Target, holo-[acyl-carrier-protein] synthase from Pseudomonadota: MIGTDIIDKRRIATLYQKHGQRLAEKILHPDELAQLPAQKDPVRYLALRWAAKEALGKAFGTGLRAPLVMPAICLSKNALGAPAFAPTIVVQTMQTARHIAQIHLSLSDEHDYAVAFVWCEAAR

Starting nanobody: QVQLVESGGGMVQPGGSLRLSCAASGFTFSSYAMSWVRRAPGKGPEWVSTISPSGSETSYADSVKGRFTISRDNAKNTLYLQMNSLKPEDTALYYCARIPPSGSSGGRLHWGQGTQVTVSS

Here is the predicted structure of the unmutated complex.
């Protein structure tokens, strides 16, 4: 199960200028939202997380719809410092139901775009 | 019906070059971002590169940056991957993939059967 997404950071910049905190609350898990004030580039922070969460919804085959809404998904770092999904209740429940051993995440941003790739490794 | 057909793979020595092609049909090619994904023996799929619908923006995995170049020709409905300075670690089955639009529900990648690249001495 694989999902990928690409987000134009310029569109995120426009939305953030218009909506500010309301946009951030729609994209971010509470733990991510708590870290937002410390971010040097909040648009980049939002765009990468939006792309990653869209890619996860595609990999699960559901898209971003209840219960898998963006604030229910939290990005973290693994032991090597690479991006990963934190084991929140919704993500763990869906992962278990789909017999997924591990969820892999790759992130990149260059100039105007954020790119995410998600691979759900099957158990066994 | 969406069809993606990869070609241009083969066997090369370390340091060699190959150019992969992906012929697209059954959809408006210029409206979609496209990716290359590879699967090495005994490993899961690895993202390689992505290109925007117009071809104006590109992104690369760290493992290939500086060596691989993604491009597209929207008039010919073809995606390309120029691979230079090939290493044994680049040995894999390479797929081109059509990226579904953001916000699309439940979309799986559309991809072809792949083309084999083998880098060995």
């Amino acid at each position: 199960m694989i999902g990928t997404d690409i987000i134009d950071k310029r569109r995120i910049a426009t939305l953030y200028q218009k909506h500010g905190q309301r946009l951030a609350e729609k994209i971010l898990h509470p733990d991510e939202l708590a870290q937002l004030p410390a971010q040097k580039d909040p648009v980049r922070y939002l765009a990468l997380r939006w792309a990653a969460k869209e890619a996860l919804g595609k990999a699960f085959g559901t898209g971003l719809r209840a219960p898998l809404v963006m604030p229910a998904i939290c990005l973290s770092k693994n032991a090597l410092g690479a991006p990963a999904f934190a084991p929140t209740i919704v993500v763990q429940t869906m992962q278990t139901a789909r017999h997924i051993a591990q969820i892999h995440l790759s992130l990149s941003d260059e100039h105007d775009y954020a790119v995410a790739f998600v691979w759900c490794e099957a158990a066994r | 019906q969406v069809q993606l057909v990869e070609s241009g793979g083969g066997m090369v020595q370390p340091g060699g070059s190959l150019r992969l092609s992906c012929a697209a049909s059954g959809f408006t090619f210029s409206s979609y971002a496209m990716s290359w994904v590879r699967r090495a023996p005994g490993k899961g799929p690895e993202w390689v590169s992505t290109i925007s619908p117009s071809g104006s923006e590109t992104s690369y995995a760290d493992s290939v940056k500086g060596r691989f170049t993604i491009s597209r020709d929207n008039a010919k409905n073809t995606l390309y991957l120029q691979m230079n300075s090939l290493k044994p670690e680049d040995t894999a089955l390479y797929y081109c993939a059509r990226i579904p639009p953001s916000g699309s529900s439940g979309g799986r990648l559309h991809w072809g059967q792949g083309t084999q690249v083998t880098v060995s001495s």

The site spans target strands bearing Ile2, Thr4, Asp5, Ser108, Glu110, Tyr113, Val115, Phe117 and Trp119, the helical residues Glu54 and Lys58, and a loop from Gly61 to Arg65. Numbering is sequential along each chain. Every structure here, like every gain, loss or tie, is computed rather than measured. Each design is made from the best so far, the baseline, and compared with it.

How does binding shift, if at all, with S52I+S56D+E57Y+G106Y? It is predicted to shift upward. In CDR2, Glu57 sits near the like-charged target Asp112; Tyr57 removes that pairing, lies against target Ile6, Glu110 and Tyr113, and hydrogen-bonds to the Glu110 backbone. Binder Ile52 touches target Tyr113 as serine does, while Asp56 and Tyr106 find no lasting partner. Relieved repulsion may help, but no mutation is isolated. All four enter the baseline.

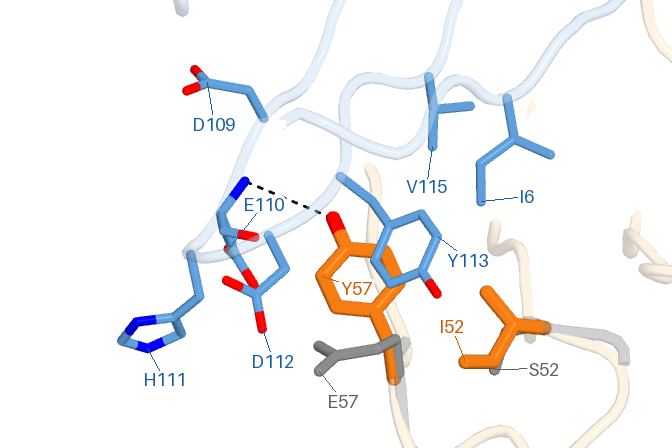
S52I+E57Y near target Glu110, Asp112 and Tyr113, with old side chains gray, new ones orange and target residues blue. These views use one predicted model apiece and draw its polar contacts as dashes; only those that persist from model to model count as bonds in the text.

Is binding worse or better with Y57F? Neither; it is predicted to be about the same. Without the hydroxyl, binder Phe57 keeps target Tyr113 but loses Ile6 and Glu110, so those contacts seem to add little. The baseline stands.

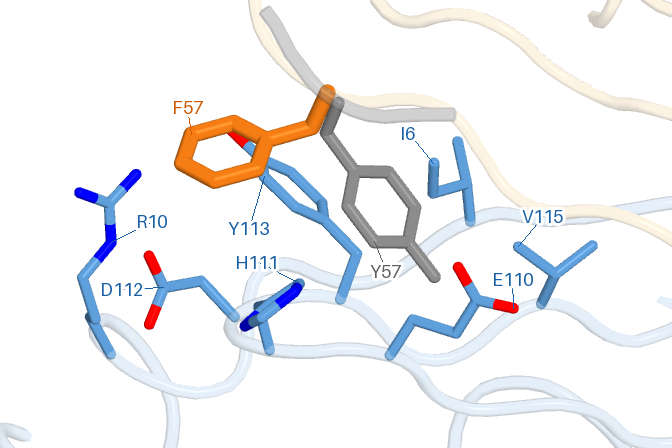
Y57F beside target Ile6, Glu110 and Tyr113.

Is binding impaired by A33I? Yes, severely, the prediction says. Ala33 in CDR1 only grazes target Ile6, and with isoleucine the nanobody cannot be placed reliably. A branched side chain may lack room, though no contacts are available to confirm it. Alanine stays.

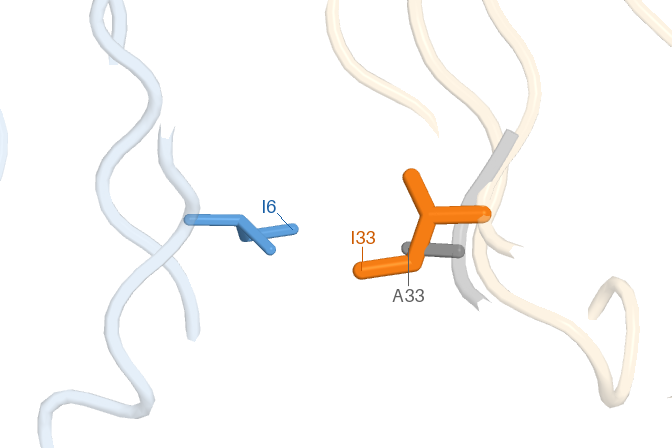
A33I beside target Ile6.

What is the expected effect of S102Y? It is expected to diminish binding greatly. Ser102 in CDR3 hydrogen-bonds to target Asp5, whereas the tyrosine design yields no trustworthy arrangement. The ring probably cannot fit where the small hydroxyl does, and serine remains.

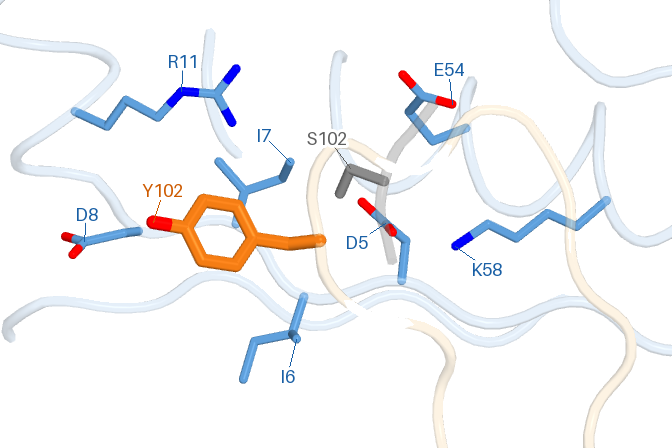
S102Y near target Asp5, Ile6 and Glu54.

Tighter or looser binding after L109D? Neither, really, as modelled. Leu109 in CDR3 rests on target Ile2 and Thr4; aspartate instead hydrogen-bonds to the side chain and backbone of Thr4. Binder Pro101 also loses its backbone hydrogen bond to target Lys58. The polar gains may offset the losses, and the baseline keeps leucine.

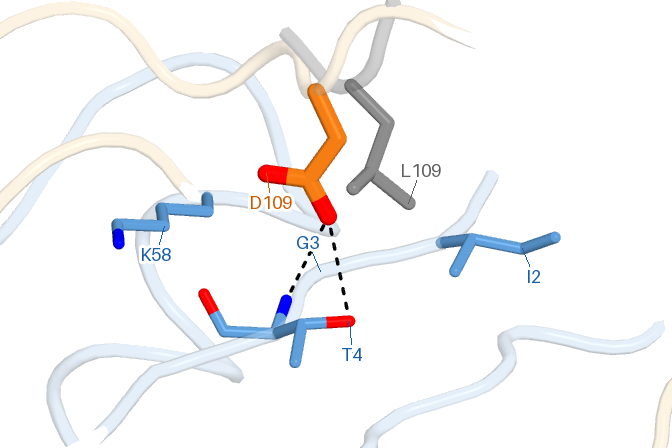
L109D beside target Ile2 and Thr4.

Is P101E an improvement over the baseline? No, it is a predicted step backward, and is dropped. Binder Pro101 bonds through its backbone to target Lys58, which glutamate hardly reaches, and binder Gly103 loses its backbone bond to target Glu54. Since L109D tolerates losing the first bond, the second looks more important.

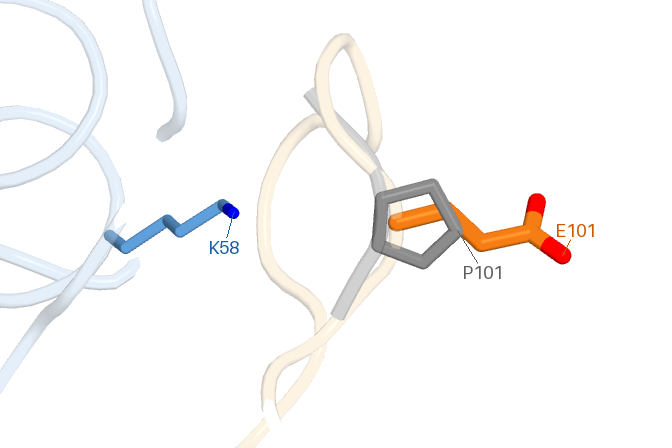
P101E beside target Lys58.

Does binding shift with S104T? It is not predicted to shift appreciably. Neither serine nor threonine at this CDR3 position holds a contact with the target. The bond from binder Pro101 to target Lys58 again disappears without evident cost. The baseline is unchanged.

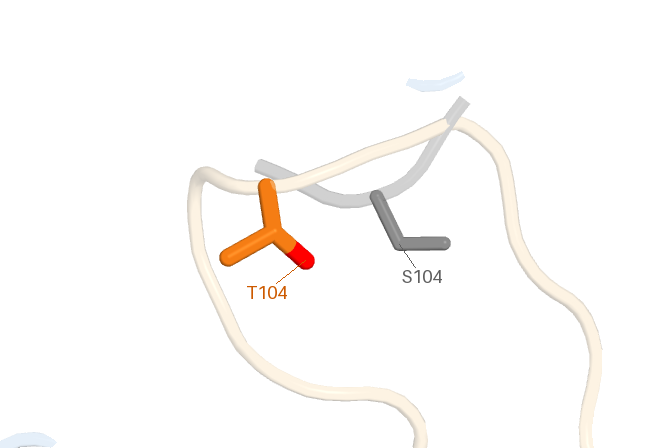
S104T, with the old binder laid onto the new pose and no target residue near enough to draw.

Is binding worse or better with Y57R+S59H+S102R+S105T? Worse, by prediction. Binder Arg57 gives up target Ile6 and Glu110 for His111 and a salt bridge to Asp112. Binder His59 fills out serine's faint contacts and hydrogen-bonds to target Ser108. Binder Arg102 replaces serine's hydrogen bond with salt bridges to target Asp5 and Glu54, while Thr105 keeps a bond to target Arg65 and adds a backbone bond to Gly63.

However, binder Gly103 loses its bond to target Glu54. Bulk at position 102 may displace the loop, but the blame cannot be assigned to one mutation. None is kept.

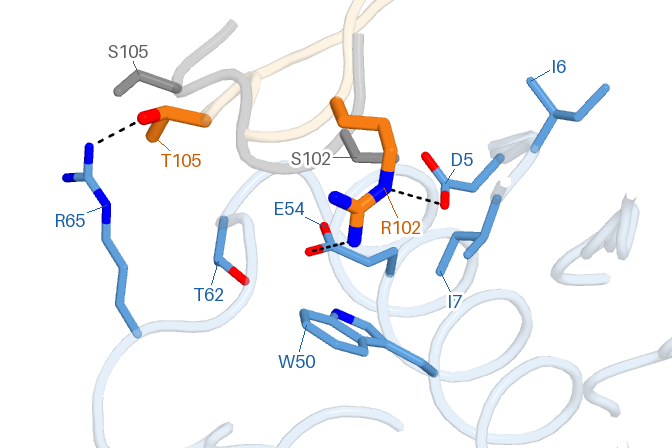
S102R+S105T near target Asp5, Glu54 and Arg65.

Is binding impaired by I99L? Yes, the computed loss is large. Both isomers touch target Thr4, but with leucine, binder Pro100 and Pro101 lose their backbone bonds to target Lys58, and binder Ser102 loses target Asp5. Isoleucine, which branches closer to the backbone, may brace CDR3 in position. It stays.

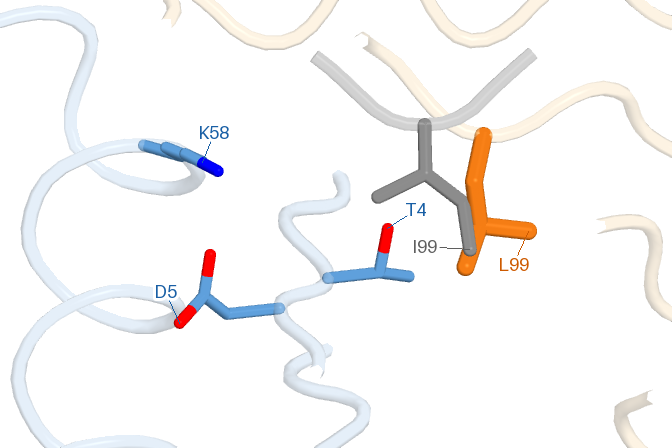
I99L near target Thr4, Asp5 and Lys58.

What effect should P100D have? It is expected to enhance binding. Binder Asp100 gives up proline's packing against target Lys58 but keeps the backbone bond to it. Binder Pro101 loses its own bond to that lysine, and Ser102 settles against target Glu54. A negative charge near lysine, or a freer backbone, could explain the gain. This becomes the baseline.

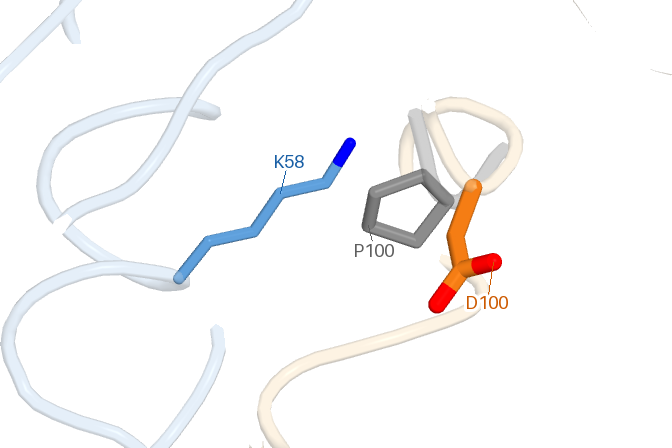
P100D beside target Lys58.

Tighter or looser after S102Y on this new baseline? Much looser, as modelled. Binder Ser102 engages target Asp5 and Glu54; tyrosine holds neither, and binder Gly103 loses its bond to Glu54 too. The position still appears too confined for a ring, so serine stays.

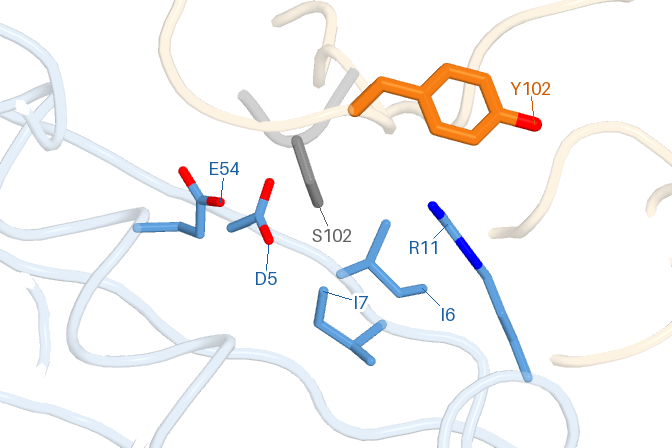
S102Y near target Asp5, Ile7 and Glu54.

Does Y106G improve on the baseline? No, predicted binding is on par. In this baseline, Tyr106 of CDR3 leans on target Gly61 and Thr62. Glycine merely brushes that loop, and binder Pro45 loses contact with target Phe117. The ring seems dispensable, though the baseline retains it.

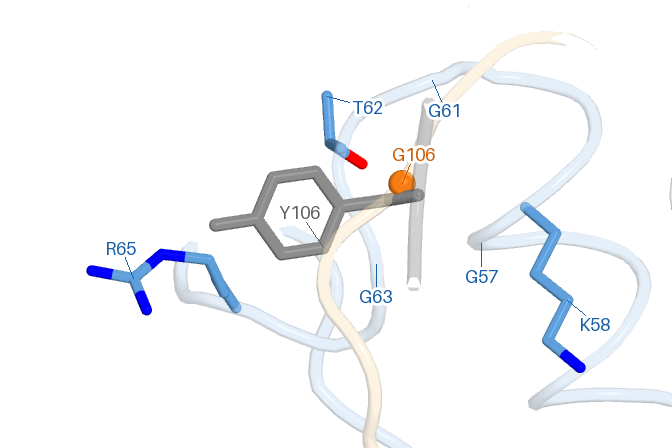
Y106G near target Gly61, Thr62 and Gly63.

Which way, if any, does binding shift with Y57G? Upward, according to the prediction. Binder Gly57 gives up tyrosine's contacts with target Ile6 and Glu110 and scarcely meets Tyr113. In exchange, binder Ser59 hydrogen-bonds to target Ser108, and the backbone of binder Tyr60 to target Glu110. Removing the side chain plausibly lets this stretch settle closer. Gly57 joins the baseline.

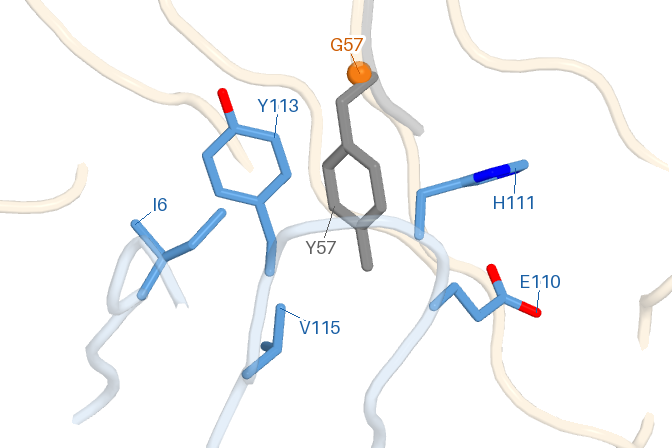
Y57G near target Ile6, Glu110 and Tyr113.

Is binding worse or better with G57Y+D100P+S105T+G107S? It is computed to be worse. Binder Tyr57 now engages target Asp112 and Tyr113, and binder Pro100 and Ser107 press against target Lys58. But binder Thr105 lacks serine's backbone bond to target Gly63, and binder Tyr60 loses its bond to target Glu110. Undoing two earlier gains is the likely cause, although the effects are not separated. The baseline holds.

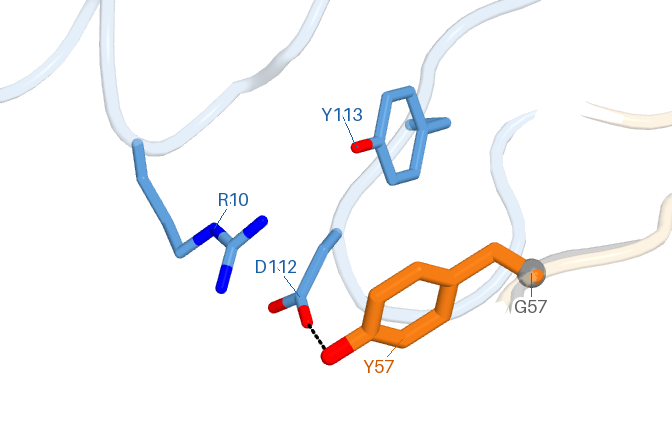
G57Y near target Arg10, Asp112 and Tyr113.

Is binding impaired by S102V? Yes, it is predicted to fall sharply. Binder Ser102 hydrogen-bonds to target Asp5 and the Ile6 backbone. Valine has no hydroxyl and only rests against target Glu54, to which binder Gly103 no longer bonds. Even a modest side chain fares badly, suggesting that polarity matters along with size. Serine is retained.

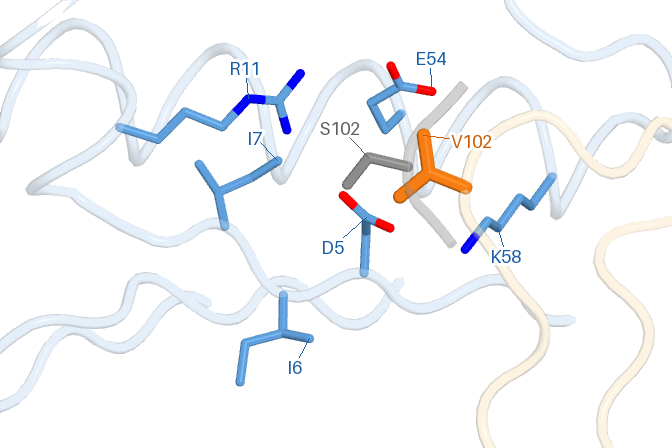
S102V near target Asp5, Ile6 and Glu54.

What is the expected effect of S105T alone? Essentially none on binding. Binder Ser105 makes a backbone-to-backbone bond with target Gly63, while threonine lies against target Arg65 instead. The trade appears even, and the baseline stands.

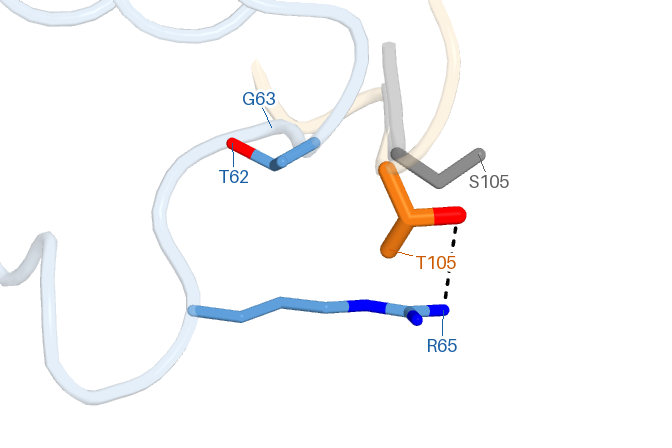
S105T near target Thr62, Gly63 and Arg65.

The best design overall carries S52I+S56D+E57G+P100D+G106Y. Its interface is modelled with confidence, and it is predicted to bind far better than the starting nanobody.

Final sequence: QVQLVESGGGMVQPGGSLRLSCAASGFTFSSYAMSWVRRAPGKGPEWVSTIIPSGDGTSYADSVKGRFTISRDNAKNTLYLQMNSLKPEDTALYYCARIDPSGSSYGRLHWGQGTQVTVSS

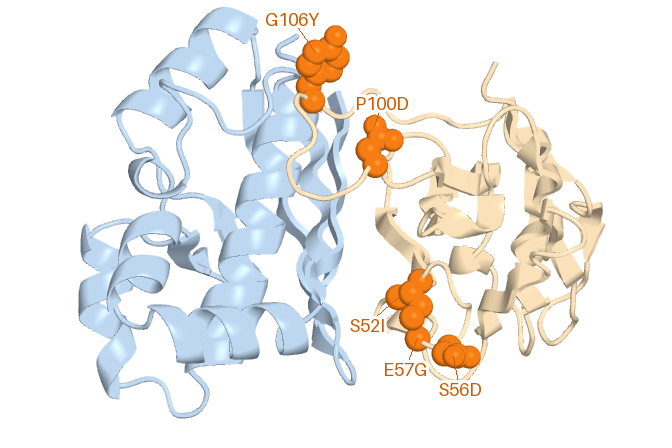
The whole final complex, with the target pale blue, the binder pale orange and side chains that differ from the start as orange spheres.

The predictions favor a binder that covers the target's strands with hydrophobic side chains. Binder Val37, Pro45, Trp47, Thr50, Ile52 and Trp111 do this over target Ile2, Tyr113, Val115, Phe117 and Trp119, though none is tested alone. Alongside them, binder Lys65 forms a salt bridge with target Glu110, and glycine is preferred at binder position 57, apparently so that its neighbors can bond to target Ser108 and Glu110.

In CDR3, the predictions favor isoleucine at 99, aspartate at 100 beside target Lys58, proline at 101, and a small hydroxyl at 102 for target Asp5 and Ile6. Binder positions 104, 105, 106 and 109 tolerate the substitutions tried. The changes to avoid are bulk at binder position 33, leucine at 99, large or nonpolar side chains at 102, and anything that pulls binder Gly103 away from target Glu54, even if it adds contacts elsewhere.